User: The target is a HAD family phosphatase from a Planctomycetaceae bacterium.

Target sequence: MHSNCSGVVFDFNGTLFWDTPLHIDAWVEYCAMHSLTLTLEDFFAKVYGKTNEDIFAILFDGKLSPETVQKEAEEKERMYREICVRKGQELAPGAEAFLDSLKERGVPFTIATASPQANVEFFYDYARLDRWFRFEDLVWLDGTVVGKPDPAMYLKAMRIIGKKPEDVLIFEDSPPGIQAAMASKAGEVILVNSEERDYSQYPFRVIRDFAEVADLEFRI

Starting minibinder: MSERELKRKIKQIIFTLIDIAKPILIILNAIVANPKSSKEDKKISREKAEKVKEIIRKLRRLVQ

Modelled complex:
Amino acid sequence: MHSNCSGVVFDFNGTLFWDTPLHIDAWVEYCAMHSLTLTLEDFFAKVYGKTNEDIFAILFDGKLSPETVQKEAEEKERMYREICVRKGQELAPGAEAFLDSLKERGVPFTIATASPQANVEFFYDYARLDRWFRFEDLVWLDGTVVGKPDPAMYLKAMRIIGKKPEDVLIFEDSPPGIQAAMASKAGEVILVNSEERDYSQYPFRVIRDFAEVADLEFRI
Amino acid sequence: MSERELKRKIKQIIFTLIDIAKPILIILNAIVANPKSSKEDKKISREKAEKVKEIIRKLRRLVQ
């Protein structure tokens, strides 16, 4: 299989790192430690698909100050990071071999993630991302870029790897990320189905294991 | 068994204990929240929940 692209940008959470169940577990643990009851129905109504700020507003009836929300969000993210270690969470299926292949072939690539700095630092060390990435080449929400669905993060990542948008393949899993990828005018988008989503509305190839793209050839 | 291997196995046991304690805490919290629970059952469950939280906090410190 041939691609017209010569560079790659990866989303991380849900794409290279299938961590949605661990974030769910972190919220369950957080609520349990704070004597909050979270039924399955409550989870989908109050937690699923929402930002930390929105979740805290719902759980505490908007009574927490912004400063307290920030403190509690960091505690929940700390629990999430502990759960990653406790469960031995690995990179997505076939991801390490694919990254090795891109590096061996000299295809430039990087990550664009909505994760906060503390989580990016954790992932870099925990998943040994230094094998494939320089930390300073990672794109994350550092206050200098607008997050997905805005294309800014992907455009920054494309500049870092020295490629025009039409020459870049983006891997994504989420509707906001797909919208960002499309708005960036990326040359190709491949969807990673980590959550058994229905992607039939999109014209993009869907994979469930990076081994499915192992024979993908890039333009030199 | 090497000291490093023993520490790794102890760490895994502690993780298992945290994973066992968590559903116990969830059940105790549910008893407290249930309007059909008696006042005495809510009091006892609240007290036990605080002890379970303390156990979880101690276990977390041991693996940090």
């Amino acid at each position: 299989m041939h691609s017209n692209c010569s560079g790659v940008v990866f989303d991380f959470n849900g794409t290279l790192f299938w961590d949605t169940p661990l974030h769910i577990d972190a919220w369950v643990e957080y609520c349990a430690m704070h004597s909050l009851t979270l039924t399955l129905e409550d989870f989908f109504a109050k937690v699923y698909g929402k930002t930390n700020e929105d979740i805290f507003a719902i759980l505490f009836d908007g009574k927490l100050s912004p400063e307290t929300v920030q403190k509690e969000a960091e505690e929940k993210e700390r629990m999430y990071r502990e759960i990653c270690v406790r469960k031995g969470q690995e990179l997505a299926p076939g991801a390490e071999a694919f990254l090795d292949s891109l590096k061996e072939r000299g295809v430039p690539f990087t990550i664009a993630t909505a994760s906060p700095q503390a989580n990016v630092e954790f992932f870099y060390d925990y998943a040994r991302l230094d094998r494939w990435f320089r930390f300073e080449d990672l794109v994350w929400l550092d206050g200098t870029v607008v997050g997905k669905p805005d294309p800014a993060m992907y455009l920054k990542a494309m500049r870092i790897i020295g490629k025009k948008p039409e020459d870049v393949l983006i891997f994504e899993d989420s509707p906001p990320g797909i919208q960002a990828a499309m708005a960036s005018k990326a040359g190709e988008v491949i969807l990673v189905n980590s959550e058994e989503r229905d992607y039939s509305q999109y014209p993009f190839r869907v994979i469930r294991d990076f081994a499915e793209v192992a024979d993908l050839e890039f333009r030199i | 068994m090497s000291e490093r291997e023993l520490k790794r196995k102890i760490k895994q046991i502690i993780f298992t204990l945290i994973d066992i304690a968590k559903p116990i805490l969830i059940i105790l919290n549910a008893i407290v929240a249930n309007p059909k629970s008696s006042k005495e059952d809510k009091k006892i469950s609240r007290e036990k929940a605080e002890k379970v939280k303390e156990i979880i906090r101690k276990l977390r410190r041991l693996v940090q």

All structures and outcomes here are computed predictions, judged at the binding interface rather than measured.

What happens with L to K at position 25 and I to V at position 56 of the binder?

Expert: This variant is a much poorer predicted binder. In the starting design, our template, L25 rests against the target's A32 and M33, and I56 also meets M33. The variant cannot be placed reliably. Adding a charge and shortening a side chain may both weaken this nonpolar patch.

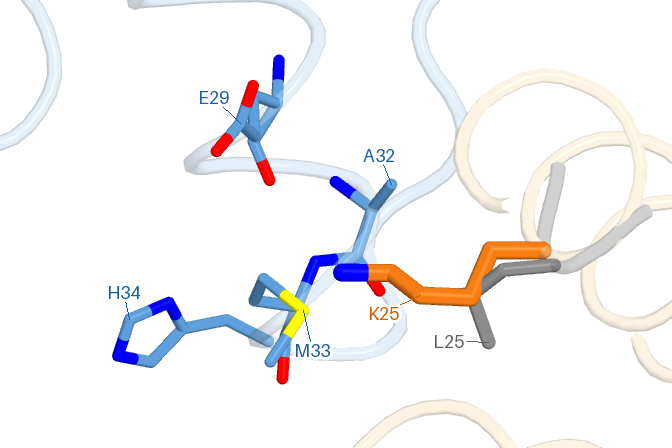
The position 25 mutation on the template's pose near target A32 and M33, with the old side chain gray, the new one orange and target residues blue. The close-ups each come from a single predicted structure, whose polar contacts are dashed; the text goes by what most predictions agree on, which may be fewer bonds.

User: What about K to R at position 22 and K to E at position 53?

Expert: Predicted binding is much poorer. The template's K22 forms salt bridges with target D25 and E29, while K53 hydrogen bonds to the target's M33 backbone and S35. No dependable pose emerges. Arginine keeps the charge, but glutamate cannot donate lysine's hydrogen bonds, making it a plausible culprit.

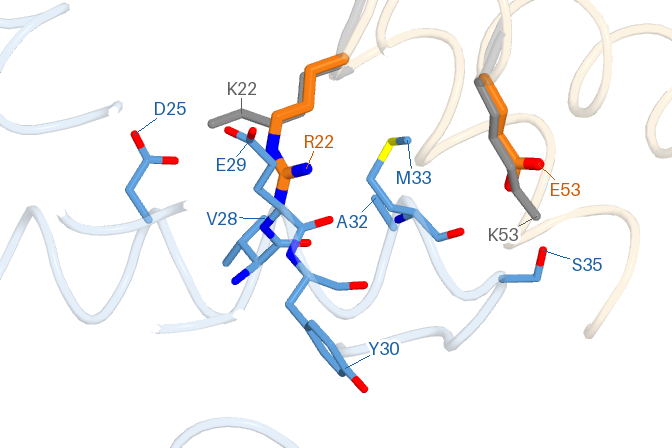
Mutations at 22 and 53 on the template's pose, near target D25, E29, M33 and S35.

User: And L to A at position 25 with N to Q at position 29?

Expert: It is a poorer predicted binder, with an uncertain pose. Alanine removes most of the side chain covering target A32 and M33. The binder's N29 hydrogen bonds to the backbone of that same A32, and the longer glutamine might overshoot it.

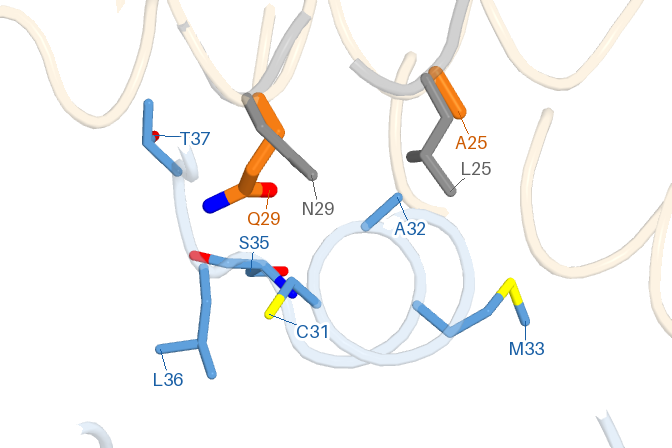
Mutations at 25 and 29 on the template's pose, near target A32, M33 and S35.

User: How does I to Q at position 18 fare with R to V at position 57?

Expert: The result is a poorer predicted binder. The template's I18 only grazes target R86, and R57 lies against target M33. Valine may be too short to replace arginine's long carbon stretch, though the variant's position is too uncertain to tell.

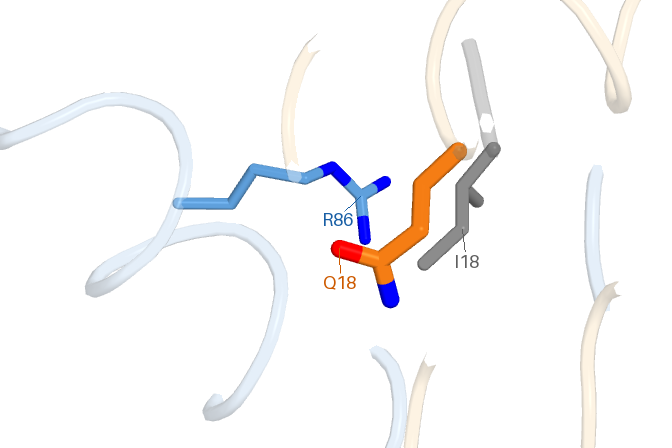
The position 18 mutation beside target R86.

User: What of R to M at position 60 and Q to Y at position 64?

Expert: This is a much poorer predicted binder, lacking a reliable pose. On the binder's second helix, R60 forms salt bridges with target E29 and E82, while the terminal Q64 just brushes E82. Methionine cannot pair with these acids, which probably matters, although tyrosine could contribute too.

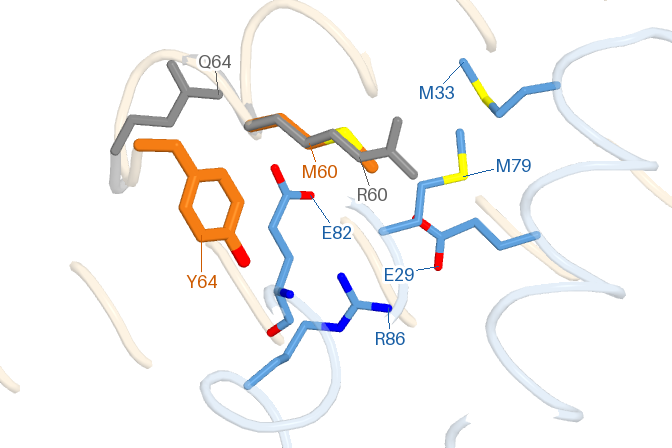
Mutations at 60 and 64 on the template's pose, near target E29, M79 and E82.

User: What do I to W at position 56 and R to M at position 57 do?

Expert: They give a better predicted binder, which becomes the template. Both original residues touch target M33. Now W56 extends to target E29 as well, and M57 keeps the M33 contact with an uncharged side chain. The binder's R60 also gains a salt bridge to target E75, and Q64 a hydrogen bond to target E82. Broader nonpolar coverage may help, but neither mutation can be credited alone.

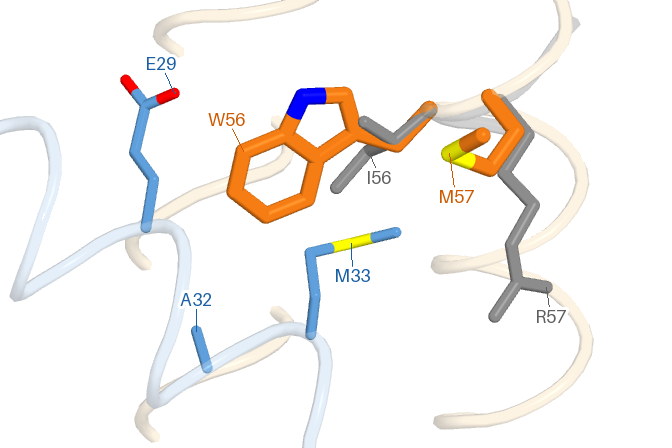
Mutations at 56 and 57 beside target E29, A32 and M33.

User: What about K to F at position 22 with I to T at position 27?

Expert: The variant is a much poorer predicted binder than the new template and has no trustworthy pose. Phenylalanine gives up K22's salt bridge to target E29 and brings a ring to a region the binder's W56 already reaches. The binder's I27 has no consistent target contact.

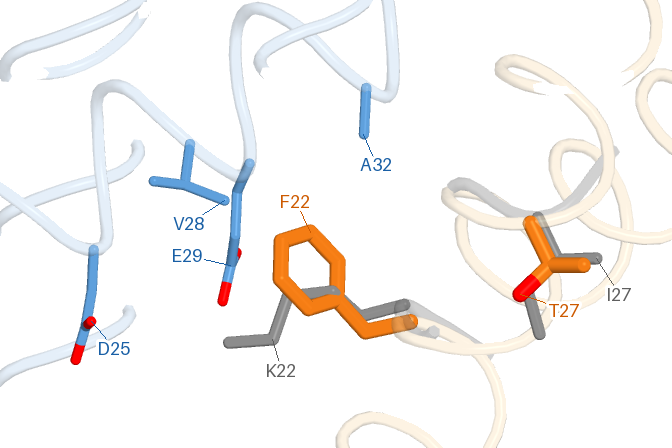
Mutations at 22 and 27, with target D25, V28, E29 and A32.

User: And K to F at position 22 with K to R at position 43?

Expert: Again the predicted binder is much poorer, its placement unresolved. The template's K43, on the second helix, makes no lasting target contact, so suspicion falls on the shared change facing target E29.

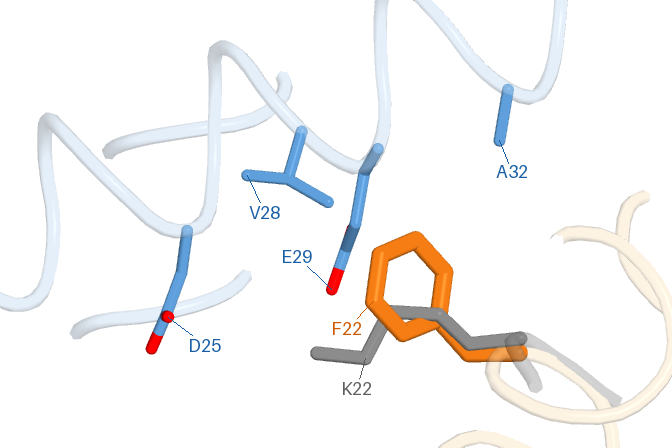
The position 22 mutation near target V28, E29 and A32.

User: What if K to R at position 7 accompanies K to F at position 22?

Expert: That too is a much poorer predicted binder without a reliable pose. The binder's K7 has no regular target contact either. The same result with different partner mutations suggests that F22 fits badly in this template.

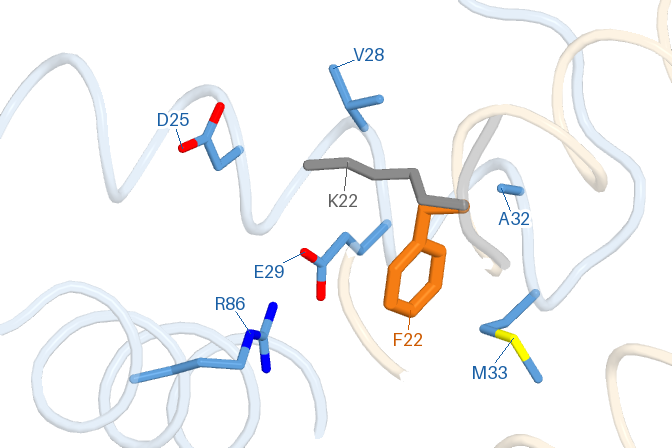
The position 22 mutation near target E29, A32, M33 and R86.

User: How about K to G at position 22 and K to D at position 53?

Expert: Predicted binding is much poorer, and the pose is uncertain. Glycine leaves no side chain to meet target E29 and can loosen a helix. Aspartate, like glutamate earlier, cannot supply K53's hydrogen bond to the target's M33 backbone.

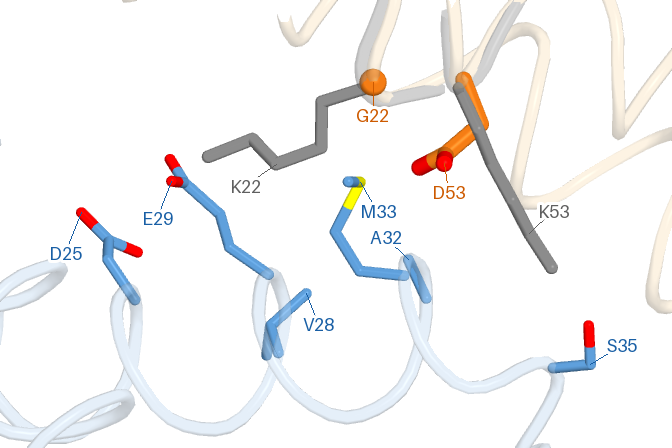
Mutations at 22 and 53 on the template's pose, near target E29, M33 and S35.

User: What follows from I to E at position 18 and W to F at position 56?

Expert: They make a much poorer predicted binder. In this template I18 lies against target R86, and W56 spans target E29 and M33. Glutamate might seem suited to arginine, but no reliable pose supports that pairing. Either lost nonpolar contact or the smaller ring could be responsible.

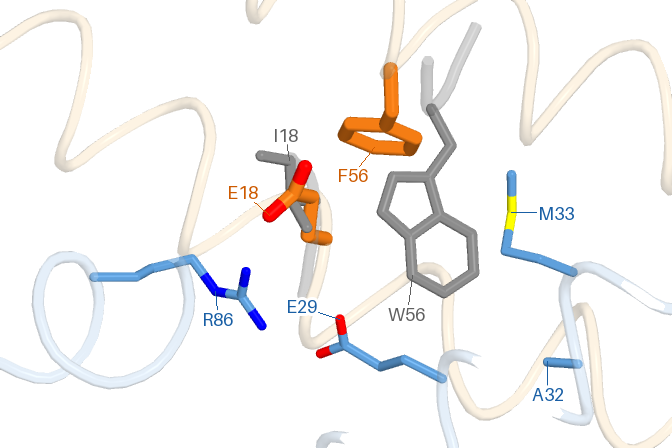
Mutations at 18 and 56 on the template's pose, near target E29, M33 and R86.

User: And W to I at position 56 with R to K at position 61?

Expert: This variant is a poorer predicted binder and cannot be placed with confidence. The binder's R61 has no stable target contact, so the likelier cost is losing tryptophan's reach across target E29 and M33 while position 22 remains lysine.

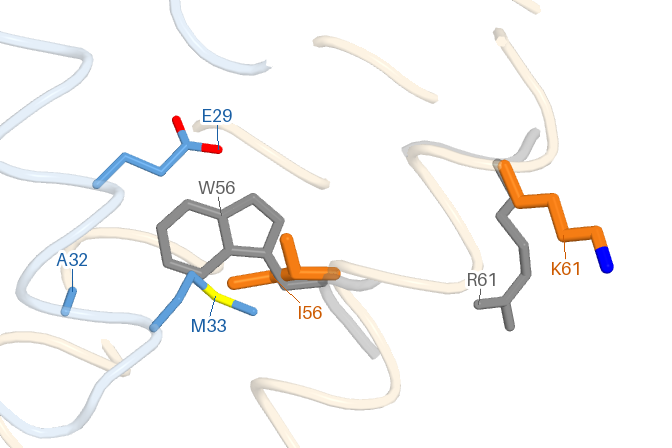
Mutations at 56 and 61, with target E29, A32 and M33.

User: What about I to L at position 26 and A to Q at position 33?

Expert: The pair yields a poorer predicted binder. The template's I26 skims target V28 and A32, whereas L26 settles against V28. The binder's Q33 lightly touches target S35 and T37, where alanine brushed only T37. These contacts do not explain the decline.

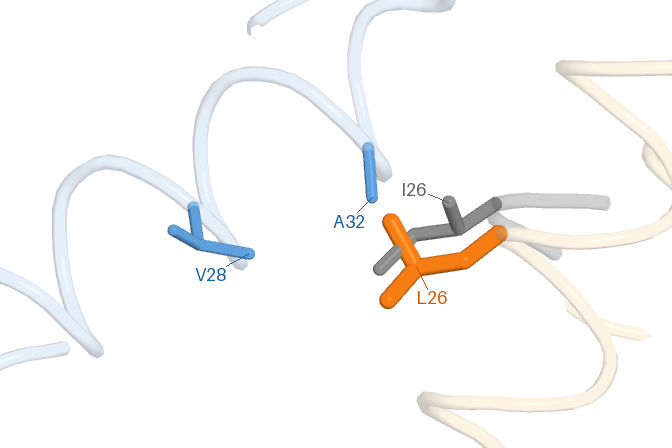
The position 26 mutation beside target V28 and A32.

User: How does K to N at position 22 do with L to Y at position 25?

Expert: It is a much poorer predicted binder, with no settled pose. Asparagine loses the salt bridge to target E29 while offering little nonpolar surface, and tyrosine may be too bulky for leucine's place against target A32 and M33.

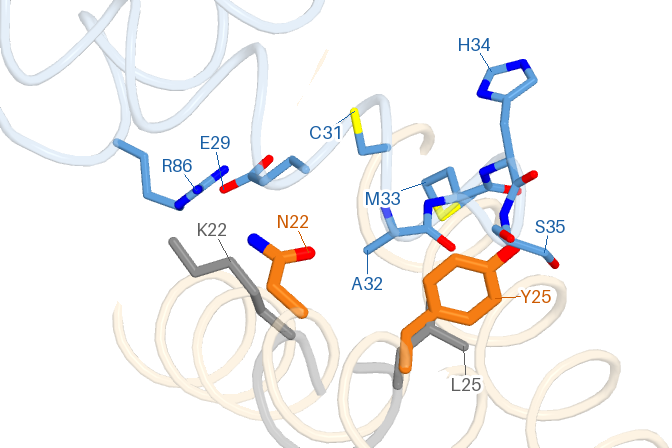
Mutations at 22 and 25 on the template's pose, near target E29, A32 and M33.

User: What about K to F at position 22 together with W to I at position 56?

Expert: This is a much better predicted binder and becomes the template. Where K22 paired with target E29, F22 lies across target E29, A32 and M33. The binder's I56 draws back to touch only M33.

Each mutation appeared in poorer variants without the other. A likely reading is that positions 22 and 56, on neighboring binder helices, share room for one large ring. F22 and W56 would crowd each other, whereas I56 lets phenylalanine cover the patch, apparently outweighing the lost salt bridge.

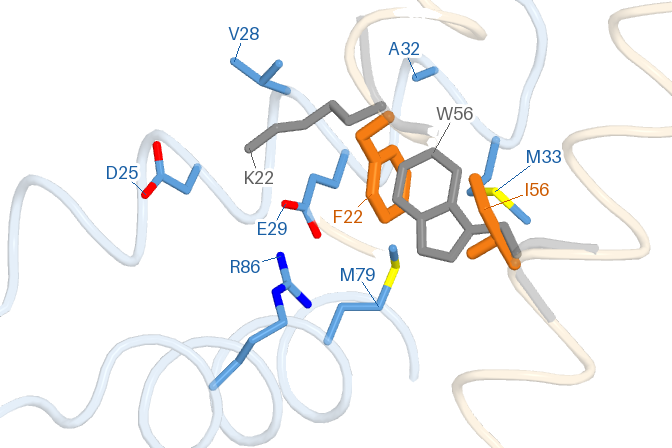
Mutations at 22 and 56 near target E29, A32 and M33.

User: And L to M at position 25 with M to K at position 57?

Expert: The variant is a much poorer predicted binder. Like their predecessors, M25 touches target A32 and M33, and K57 touches M33, so contacts explain little. Lysine does return a charge to this nonpolar patch, and the binder's R60 now lies near target R78, which could repel it.

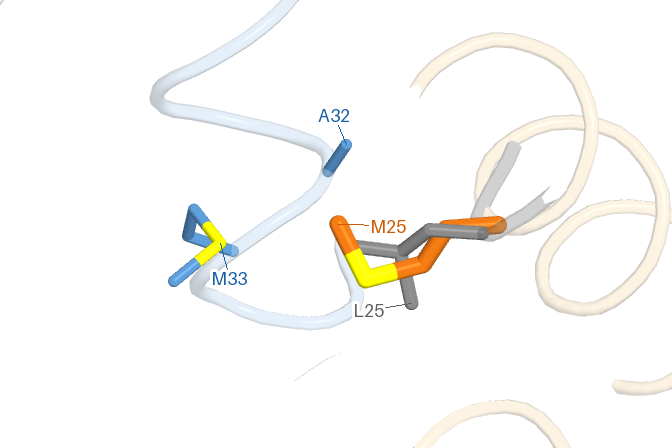
The position 25 mutation beside target A32 and M33.

User: Which design comes out best, and what does this target want?

Expert: The best carries F22, I56 and M57 and is a much better predicted binder than the start, with a confidently modelled interface. Its net mutations are K to F at position 22 and R to M at position 57.

Final sequence: MSERELKRKIKQIIFTLIDIAFPILIILNAIVANPKSSKEDKKISREKAEKVKEIIMKLRRLVQ

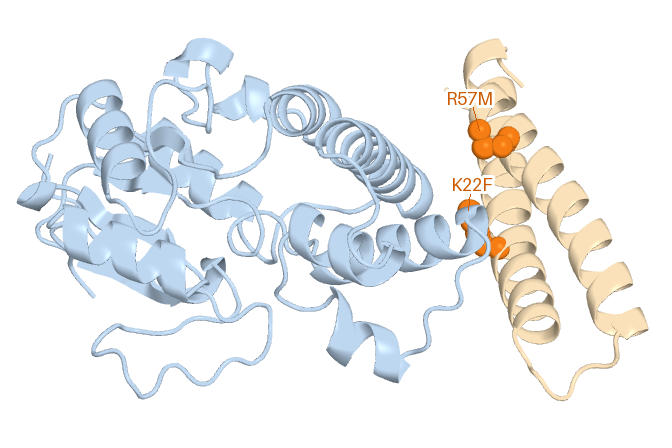
The final complex, with the target pale blue, the binder pale orange and side chains that differ from the start as orange spheres.

The predictions favor a nonpolar cluster around target A32 and M33, formed by the binder's F22, L25, I56 and M57. Leucine appears to suit position 25, since every variant replacing it fares worse, though always alongside another mutation.

Beside that cluster, they favor hydrogen bond donors, with binder N29 reaching the target's A32 backbone and K53 reaching its M33 backbone and S35. Binder R60 supplies a positive charge for target E75 and E82. Binder D19 pairs with target R86 and K87, and F15 and I18 lie against R86, although positions 15 and 19 are untested.

The predictions argue against acids at binder position 53, losing the charge at 60, adding charge to the nonpolar cluster, and large rings at both 22 and 56. They favor choosing those two positions together, with phenylalanine at 22 and the smaller isoleucine at 56.